Substitutions in a nanobody designed against Sphingomonas acylphosphatase

Target, acylphosphatase from Sphingomonas: MAAHRIIVTGKVQGVGYRNWTVTRARVLGITGYVRNSGKSVEVVVSGDDAEVEKMIQLLHEGPALARVDNVEIHAANDARLKGFTKRLGA

Starting nanobody, numbered sequentially rather than by an antibody scheme: QWQLVESGGGLVQAGGSLRLSCTASGFTVSSYWMGWYRQTAGNEREWVAFIFRDGSTRYADSVKGRFTISRDNAKNTVYLQMNSLKPEDTAVYYCATLRYDGYFSYSWGQGTPVTVSS

Co-folded model of the target and the binder:
């Protein structure tokens, strides 16, 4: 299974997006992390392909206060991360 | 191999309706997630509506209650029914899916322009 780095742009910081993401990823059994990155949110996901696909789709929605404008998808290293966590921003 | 062709865009008065079509070739639309996006000049594409493999649907807040996504498996086509159109709905509308080839990436159509006059 491949890891993905996903860049989410829009009104996505200060709106509960990272906590929302952690909750959804844990329900789907996805490993990785979410963090603020500049004005964007970076999400790194690894897991079963069907669940990762569903996670990518869900990242377009976000919590009620978010406005997601774009979701970029990039391949990433398969780091075999444990759990799904919120990380400090860069 | 995978192609998505949008049609049905045009000029319409505010309050009017329009139905966009996205016909797929190279894959079966019911086997994949399908989505509609839109893009205004000078901005990034924004999500509008998704239809999942199981037929469930999701909508951006700005279009809920006005737009309906559906699919016709016999025609291998996904639709976006747009009602109660507003000038801010003016955009180029794109149909999309996720393709898996070792990792996920978007597969896009060419887009169909929609203009809503006030």
């Amino acid at each position: 299974m491949a890891a993905h780095r996903i860049i989410v742009t829009g009104k996505v910081q200060g709106v509960g997006y990272r906590n929302w993401t952690v909750t959804r990823a844990r329900v789907l059994g996805i490993t990785g992390y979410v963090r603020n990155s500049g004005k964007s949110v970076e999400v790194v996901v690894s897991g079963d392909d069907a669940e990762v696909e569903k996670m990518i789709q869900l990242l377009h929605e976000g919590p009620a206060l978010a406005r997601v404008d774009n979701v970029e998808i990039h391949a990433a290293n398969d780091a075999r991360l444990k759990g799904f966590t919120k990380r400090l921003g860069a | 191999q995978w192609q998505l062709v949008e049609s049905g865009g045009g000029l319409v008065q505010a309050g009017g309706s329009l139905r966009l079509s996205c016909t797929a070739s190279g894959f079966t639309v019911s086997s994949y997630w399908m989505g509609w996006y839109r893009q205004t000049a000078g901005n990034e594409r924004e999500w509008v509506a998704f239809i999942f493999r199981d037929g469930s649907t999701r909508y951006a807040d700005s279009v809920k209650g006005r737009f309906t996504i559906s699919r016709d498996n016999a025609k291998n086509t996904v639709y976006l029914q747009m009602n109660s159109l507003k000038p801010e709905d003016t955009a180029v509308y794109y149909c999309a899916t996720l393709r898996y080839d070792g990792y996920f990436s978007y597969s896009w159509g060419q887009g169909t322009p929609v203009t809503v006059s006030s």

All structures and binding effects described here come from computation, not experiment.

Round 1. W33->Q + Y106->M makes predicted binding weaker, so the starting design remains the baseline. Binder W33 in CDR1 rests against target Q57, while Y106 in CDR3 contacts target H60 and I73 and hydrogen-bonds to H60 and the V71 backbone. The variant cannot be placed reliably, and the effects of losing the two aromatic side chains cannot be separated.

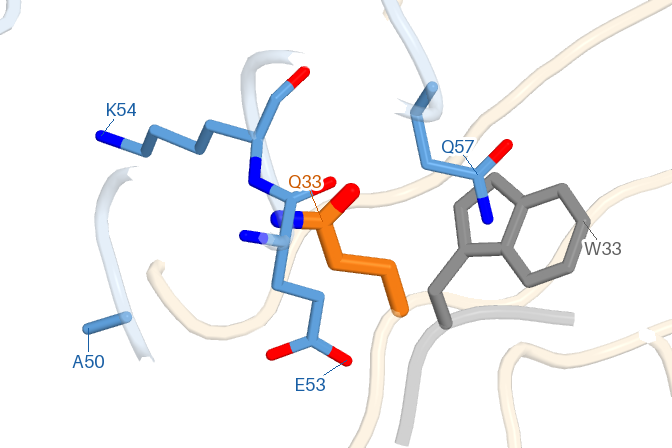
W33->Q, with the old side chain in gray, the new one in orange, and target A50, E53, K54 and Q57 in blue. These views use one predicted model apiece and draw its polar contacts as dashes; some don't hold up in repeat predictions, and the text doesn't count them.

Round 2. With F104->R in CDR3, computed binding goes down sharply. The phenylalanine sits among target H4, D49, V52, E53 and I56, with a backbone hydrogen bond to H4. The variant has no dependable modelled position. Despite the nearby acids, a flexible, charged side chain probably suits this partly nonpolar pocket poorly.

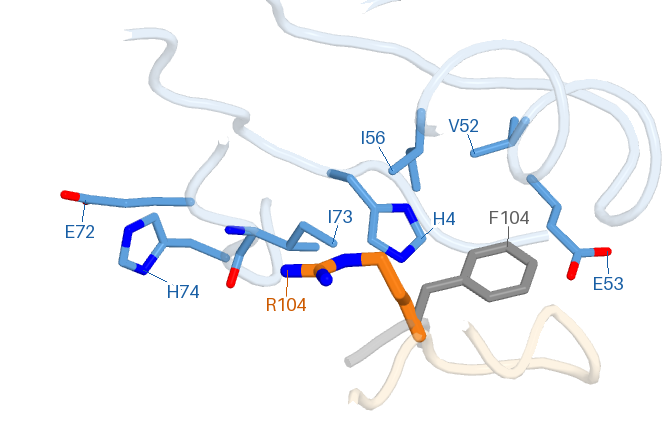
F104->R overlaid on the baseline pose, near target H4, V52, E53, I56 and I73.

Round 3. L98->H in CDR3 has a strongly negative predicted effect. The leucine makes a hydrophobic contact with target I56, and with histidine the complex becomes uncertain. A rigid, polar ring may be a poor match for this aliphatic neighbor.

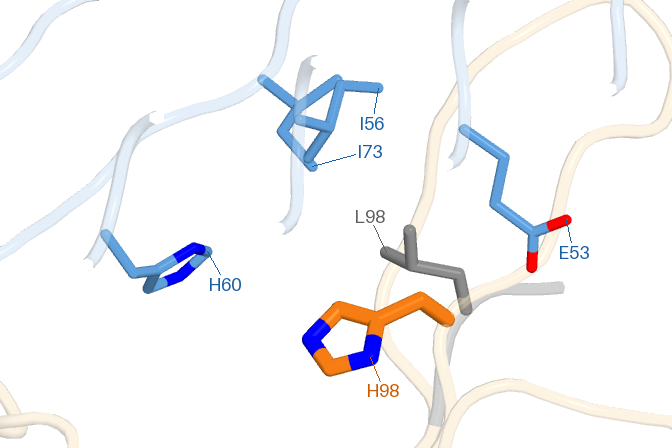
L98->H overlaid on the baseline pose, with target E53, I56, H60 and I73.

Round 4. The R58->S + L98->Y variant is predicted to bind much more weakly. It gives up the CDR2 arginine that forms a salt bridge with target E61 and the leucine beside target I56, and no reliable arrangement emerges. Round 3 casts suspicion on the ring at binder position 98, but this pair alone cannot settle the cause.

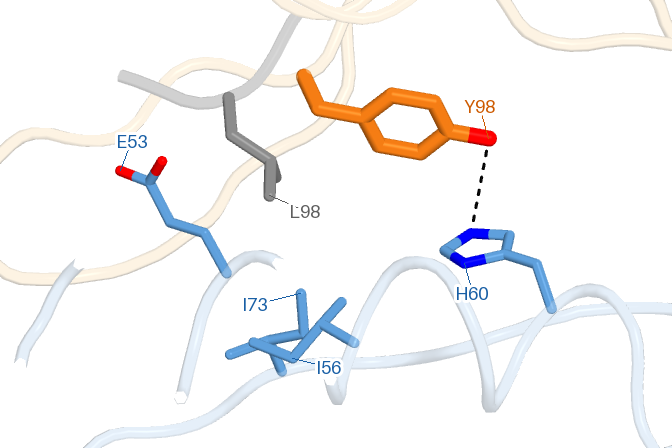
L98->Y, with target E53, I56, H60 and I73.

Round 5. With R58->S alone, computed binding goes up, and the variant becomes the baseline. Serine replaces the salt bridge to target E61 with a hydrogen bond. Binder W33 gains contact with target E53, and framework W47 now touches target D69 and forms a backbone-to-backbone hydrogen bond with it. The shorter side chain may let the framework settle closer. This result also points to L98->Y as the liability in round 4.

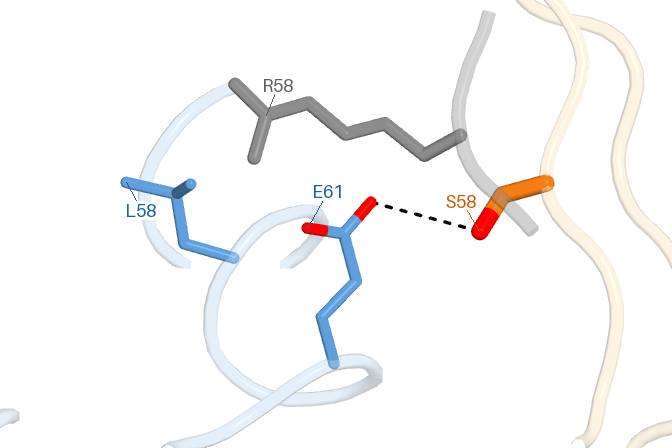
R58->S, with target L58 and E61.

Round 6. F104->W makes predicted binding much weaker and is not kept. Tryptophan retains the phenylalanine's contacts and adds a hydrogen bond to the backbone of target D49, while binder W47 loses its packing against target D69. The larger ring may shift how this baseline sits, but the contacts do not account for so large a drop.

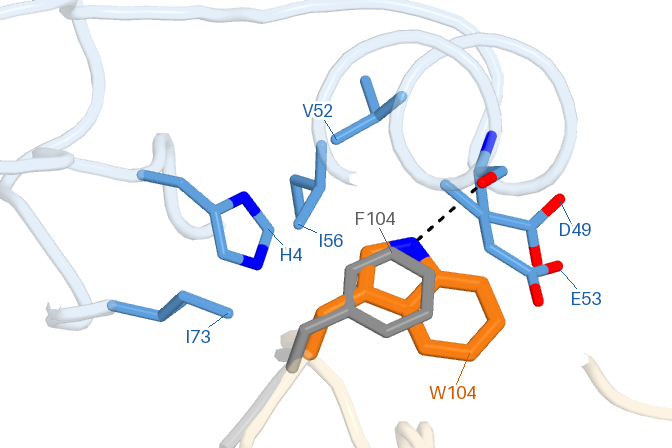
F104->W, with target H4, D49, V52, E53, I56 and I73.

Round 7. The predicted effect of F52->D in CDR2 is positive, and it joins the baseline. Phenylalanine only lies against target Q57, whereas aspartate also hydrogen-bonds to it, plausibly making a better partner for the polar amide. The gain comes even though binder W33 loses contact with target E53, and binder L98 with target I56.

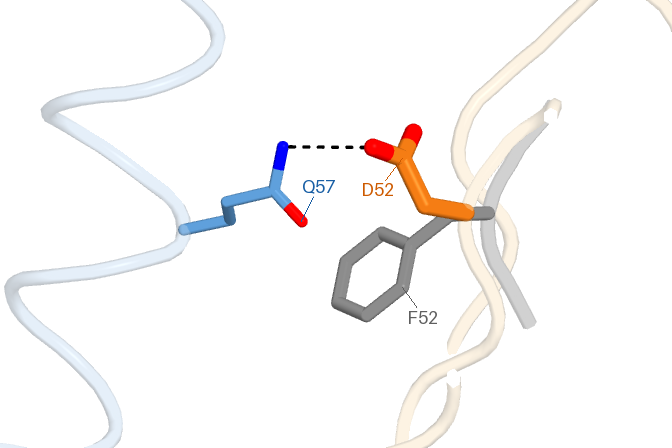
F52->D, with target Q57.

Round 8. F104->W, now on the baseline carrying D52, makes predicted binding stronger and is carried forward. As in round 6, the indole keeps the pocket contacts and hydrogen-bonds to the backbone of target D49, but here nothing is lost elsewhere. The two backgrounds differ only by F52->D, which may give the binder freedom to accommodate the larger ring.

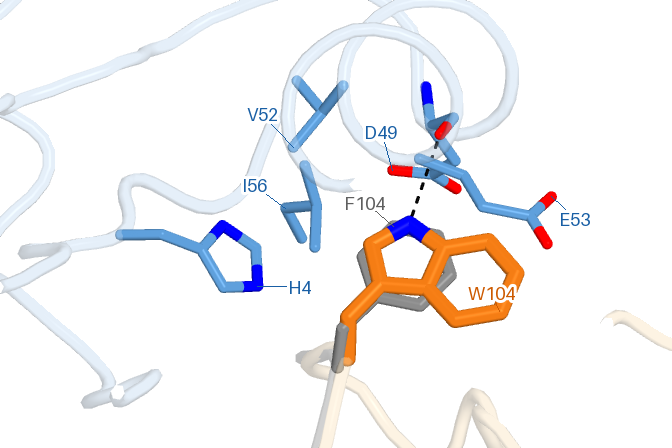
F104->W, with target H4, D49, V52, E53 and I56.

Round 9. Y100->K in CDR3 leaves computed binding essentially unchanged, and the baseline keeps its tyrosine. Both side chains touch target D49, with lysine exchanging a hydrogen bond for a salt bridge. Binder W47 also gains contacts with target V68 and D69. The cost of desolvating and ordering lysine may offset these additions.

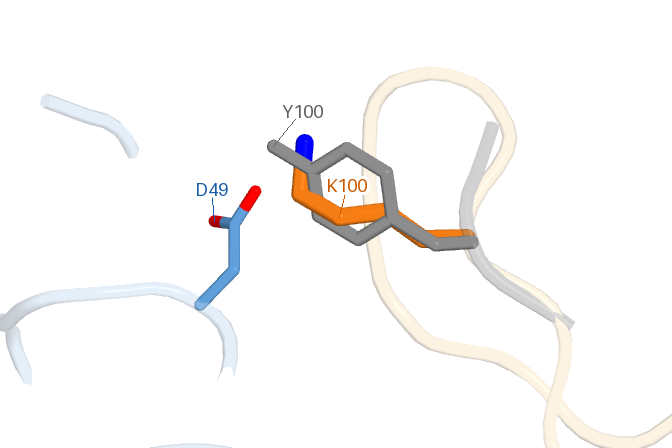
Y100->K, with target D49.

Round 10. Computed binding goes down steeply with Y106->W. Tryptophan lies against target H60 and I73 and preserves the hydrogen bond to the V71 backbone, but lacks the tyrosine's hydrogen bond to H60. Binder S58 also loses its hold on target E61. The tyrosine hydroxyl can both donate and accept hydrogen bonds, a role the bulkier indole probably cannot fill.

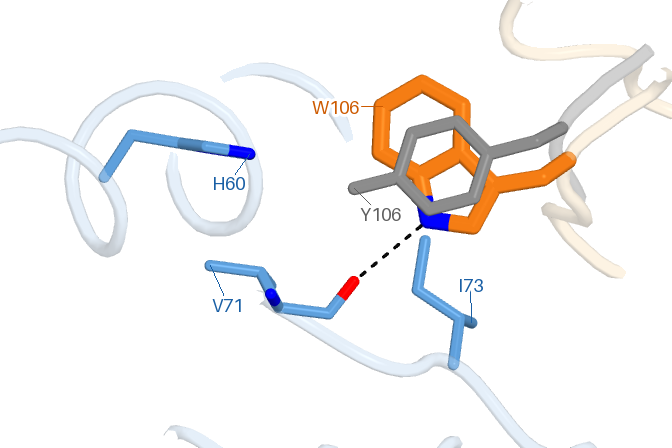
Y106->W, with target H60, V71 and I73.

Round 11. With R53->Y in CDR2, the nanobody is predicted to bind far more weakly. The arginine forms a salt bridge with target E53, which neutral tyrosine cannot reproduce, and the variant's placement is unresolved. This suggests that the charge pair helps anchor CDR2 on the target helix.

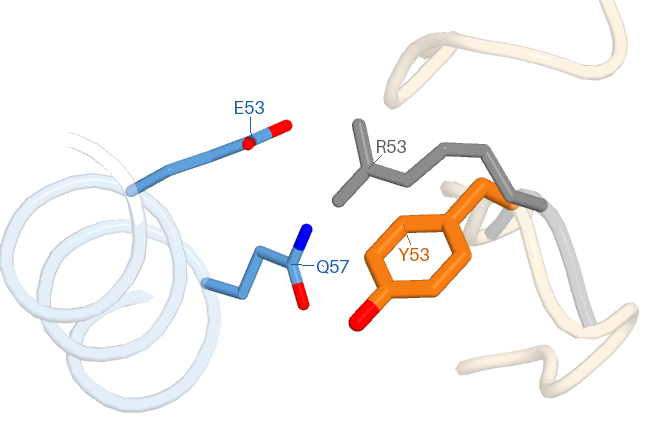
R53->Y, with target E53 and Q57.

Round 12. W104->Y has a negative predicted effect, so tryptophan stays. Tyrosine reaches the same five target residues and keeps the hydrogen bonds to H4 and the D49 backbone, so the contacts do not explain the difference. The broader indole may simply fill the pocket more fully in this background.

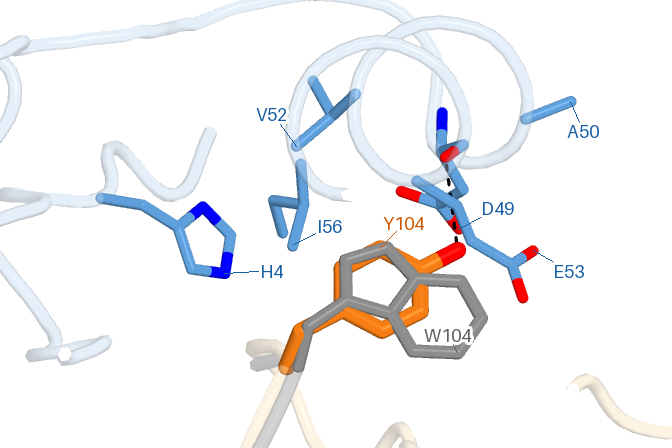
W104->Y, with target H4, D49, A50, V52, E53 and I56.

Round 13. For D54->G + Y100->K, predicted binding is stronger, and both substitutions enter the baseline. Lysine again replaces the hydrogen bond to target D49 with a salt bridge, while CDR2 position 54 has no persistent target contact before or after. Binder F50 and D52 gain packing against target Q57, and binder L98 returns to target I56. Because Y100->K alone is neutral on the same baseline, the gain appears to need glycine, either by itself or together with lysine. Glycine may relax the loop or remove a negative charge from the vicinity of an acidic surface.

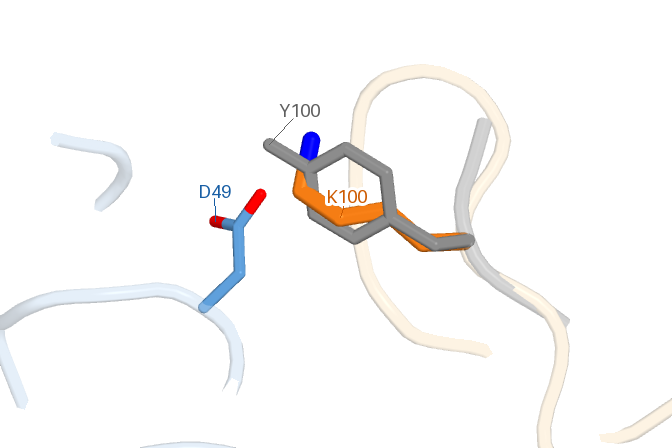
Y100->K, one of the paired substitutions, with target D49.

Round 14. Y106->D sends computed binding far down. The tyrosine links target H60, V71 and I73, and no trustworthy complex is modelled with aspartate. The short, charged side chain probably neither spans the hydrogen-bonding partners nor suits the nonpolar isoleucine.

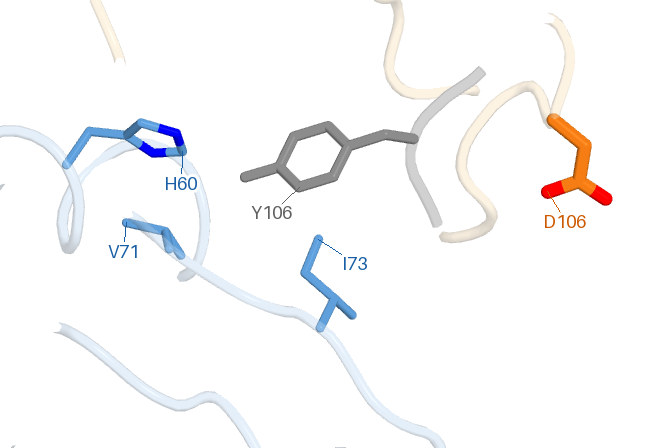
Y106->D overlaid on the baseline pose, with target H60, V71 and I73.

Round 15. The predicted effect of K100->D is strongly negative. The substitution puts an acid where lysine pairs with target D49, and the binder's position becomes uncertain. Since both tyrosine and lysine are tolerated here, repulsion between carboxylates is a likelier cause than loss of the salt bridge alone.

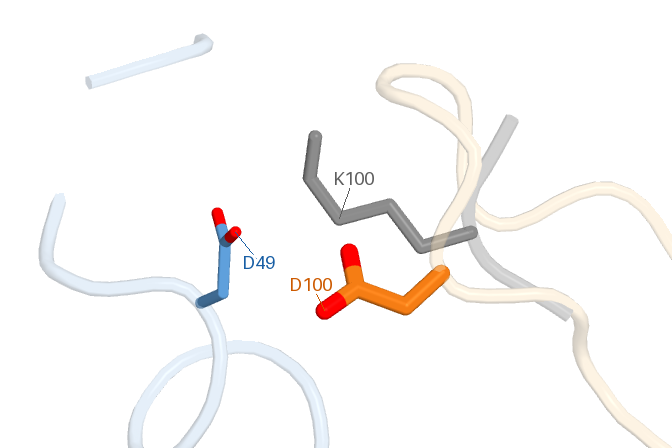
K100->D overlaid on the baseline pose, with target D49.

Round 16. The Y106->I variant is predicted to bind much more weakly. Isoleucine still touches target I73 but makes neither hydrogen bond to H60 or V71. Binder D52 also separates from target Q57, and binder Y103 from target A2. Hydrophobic contact alone appears insufficient at this position.

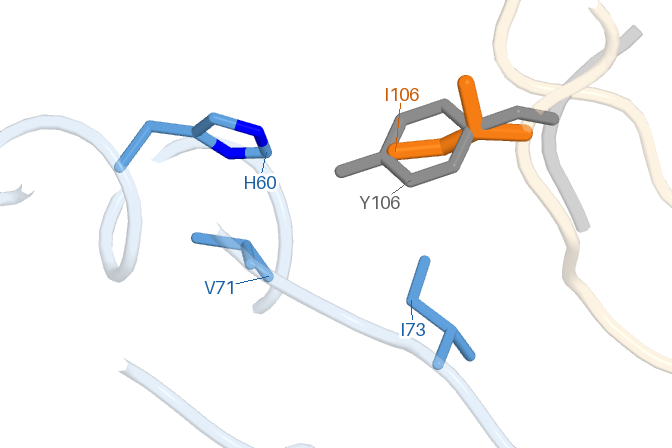
Y106->I, with target H60, V71 and I73.

Round 17. With Y106->N, predicted binding is far weaker. The variant yields no convincing complex in which to trace new contacts. Asparagine can donate and accept hydrogen bonds, but it probably lacks the reach to join target H60 and V71, and it has no ring to lay against I73.

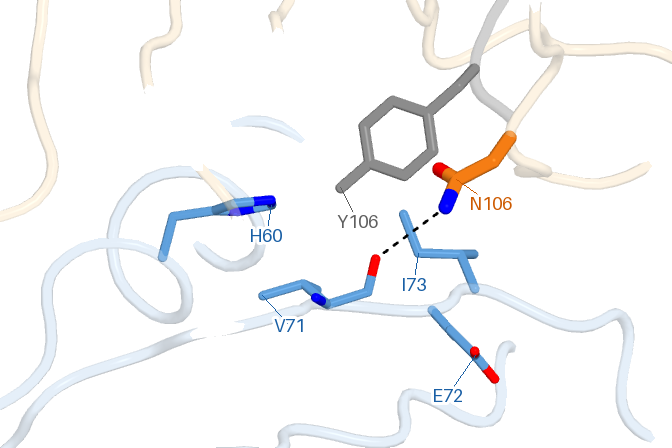
Y106->N, with target H60, V71, E72 and I73.

Round 18. Computed binding goes down with W33->L + R53->K, and the baseline stands. Leucine keeps the tryptophan's contact with target Q57 but not with H60, while lysine preserves the salt bridge to target E53. Binder F50 loses contact with target E61, and binder D52 with target Q57. Reduced coverage of the helix may be responsible, although neither substitution is tested alone.

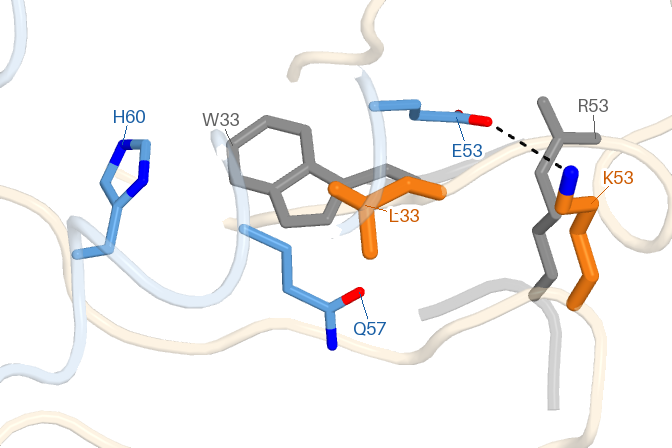
W33->L + R53->K, with target E53, Q57 and H60.

The best design is the baseline from round 13, which carries F52->D + D54->G + R58->S + Y100->K + F104->W and is predicted to bind far more tightly than the starting nanobody.

Final sequence: QWQLVESGGGLVQAGGSLRLSCTASGFTVSSYWMGWYRQTAGNEREWVAFIDRGGSTSYADSVKGRFTISRDNAKNTVYLQMNSLKPEDTAVYYCATLRKDGYWSYSWGQGTPVTVSS

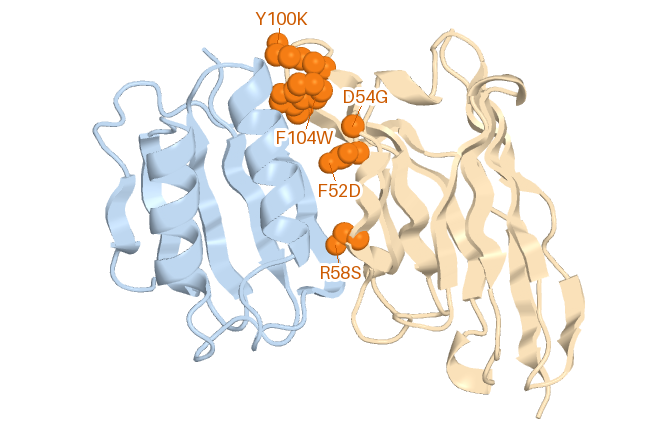
The final complex, with the target in pale blue, the binder in pale orange, and side chains that differ from the start as orange spheres.

The predictions favor a binder that covers the target's helical face from D49 to E61 and the neighboring strands, with CDR3 supplying the main anchors. Binder position 104 needs an aromatic ring among target H4, V52 and I56, with tryptophan preferred only once binder D52 is present. Position 106 favors tyrosine over every replacement tried, apparently because it combines packing against target I73 with hydrogen bonds to H60 and the V71 backbone. Position 98 favors leucine beside target I56.

Around these anchors, the predictions favor short hydrogen-bonding side chains: binder D52 facing target Q57, and binder S58 facing target E61. They also favor a positive charge at binder position 53 for target E53, lysine or tyrosine at binder position 100 for target D49, and glycine at binder position 54, at least alongside K100. Binder W33 is best retained, though the evidence comes only from paired substitutions. The changes to avoid in the binder are an acid at 100, arginine at 104, polar rings at 98, tyrosine at 53 and loss of Y106. An added hydrogen bond or salt bridge does not by itself ensure stronger predicted binding, and a substitution's effect can reverse when another part of the interface changes.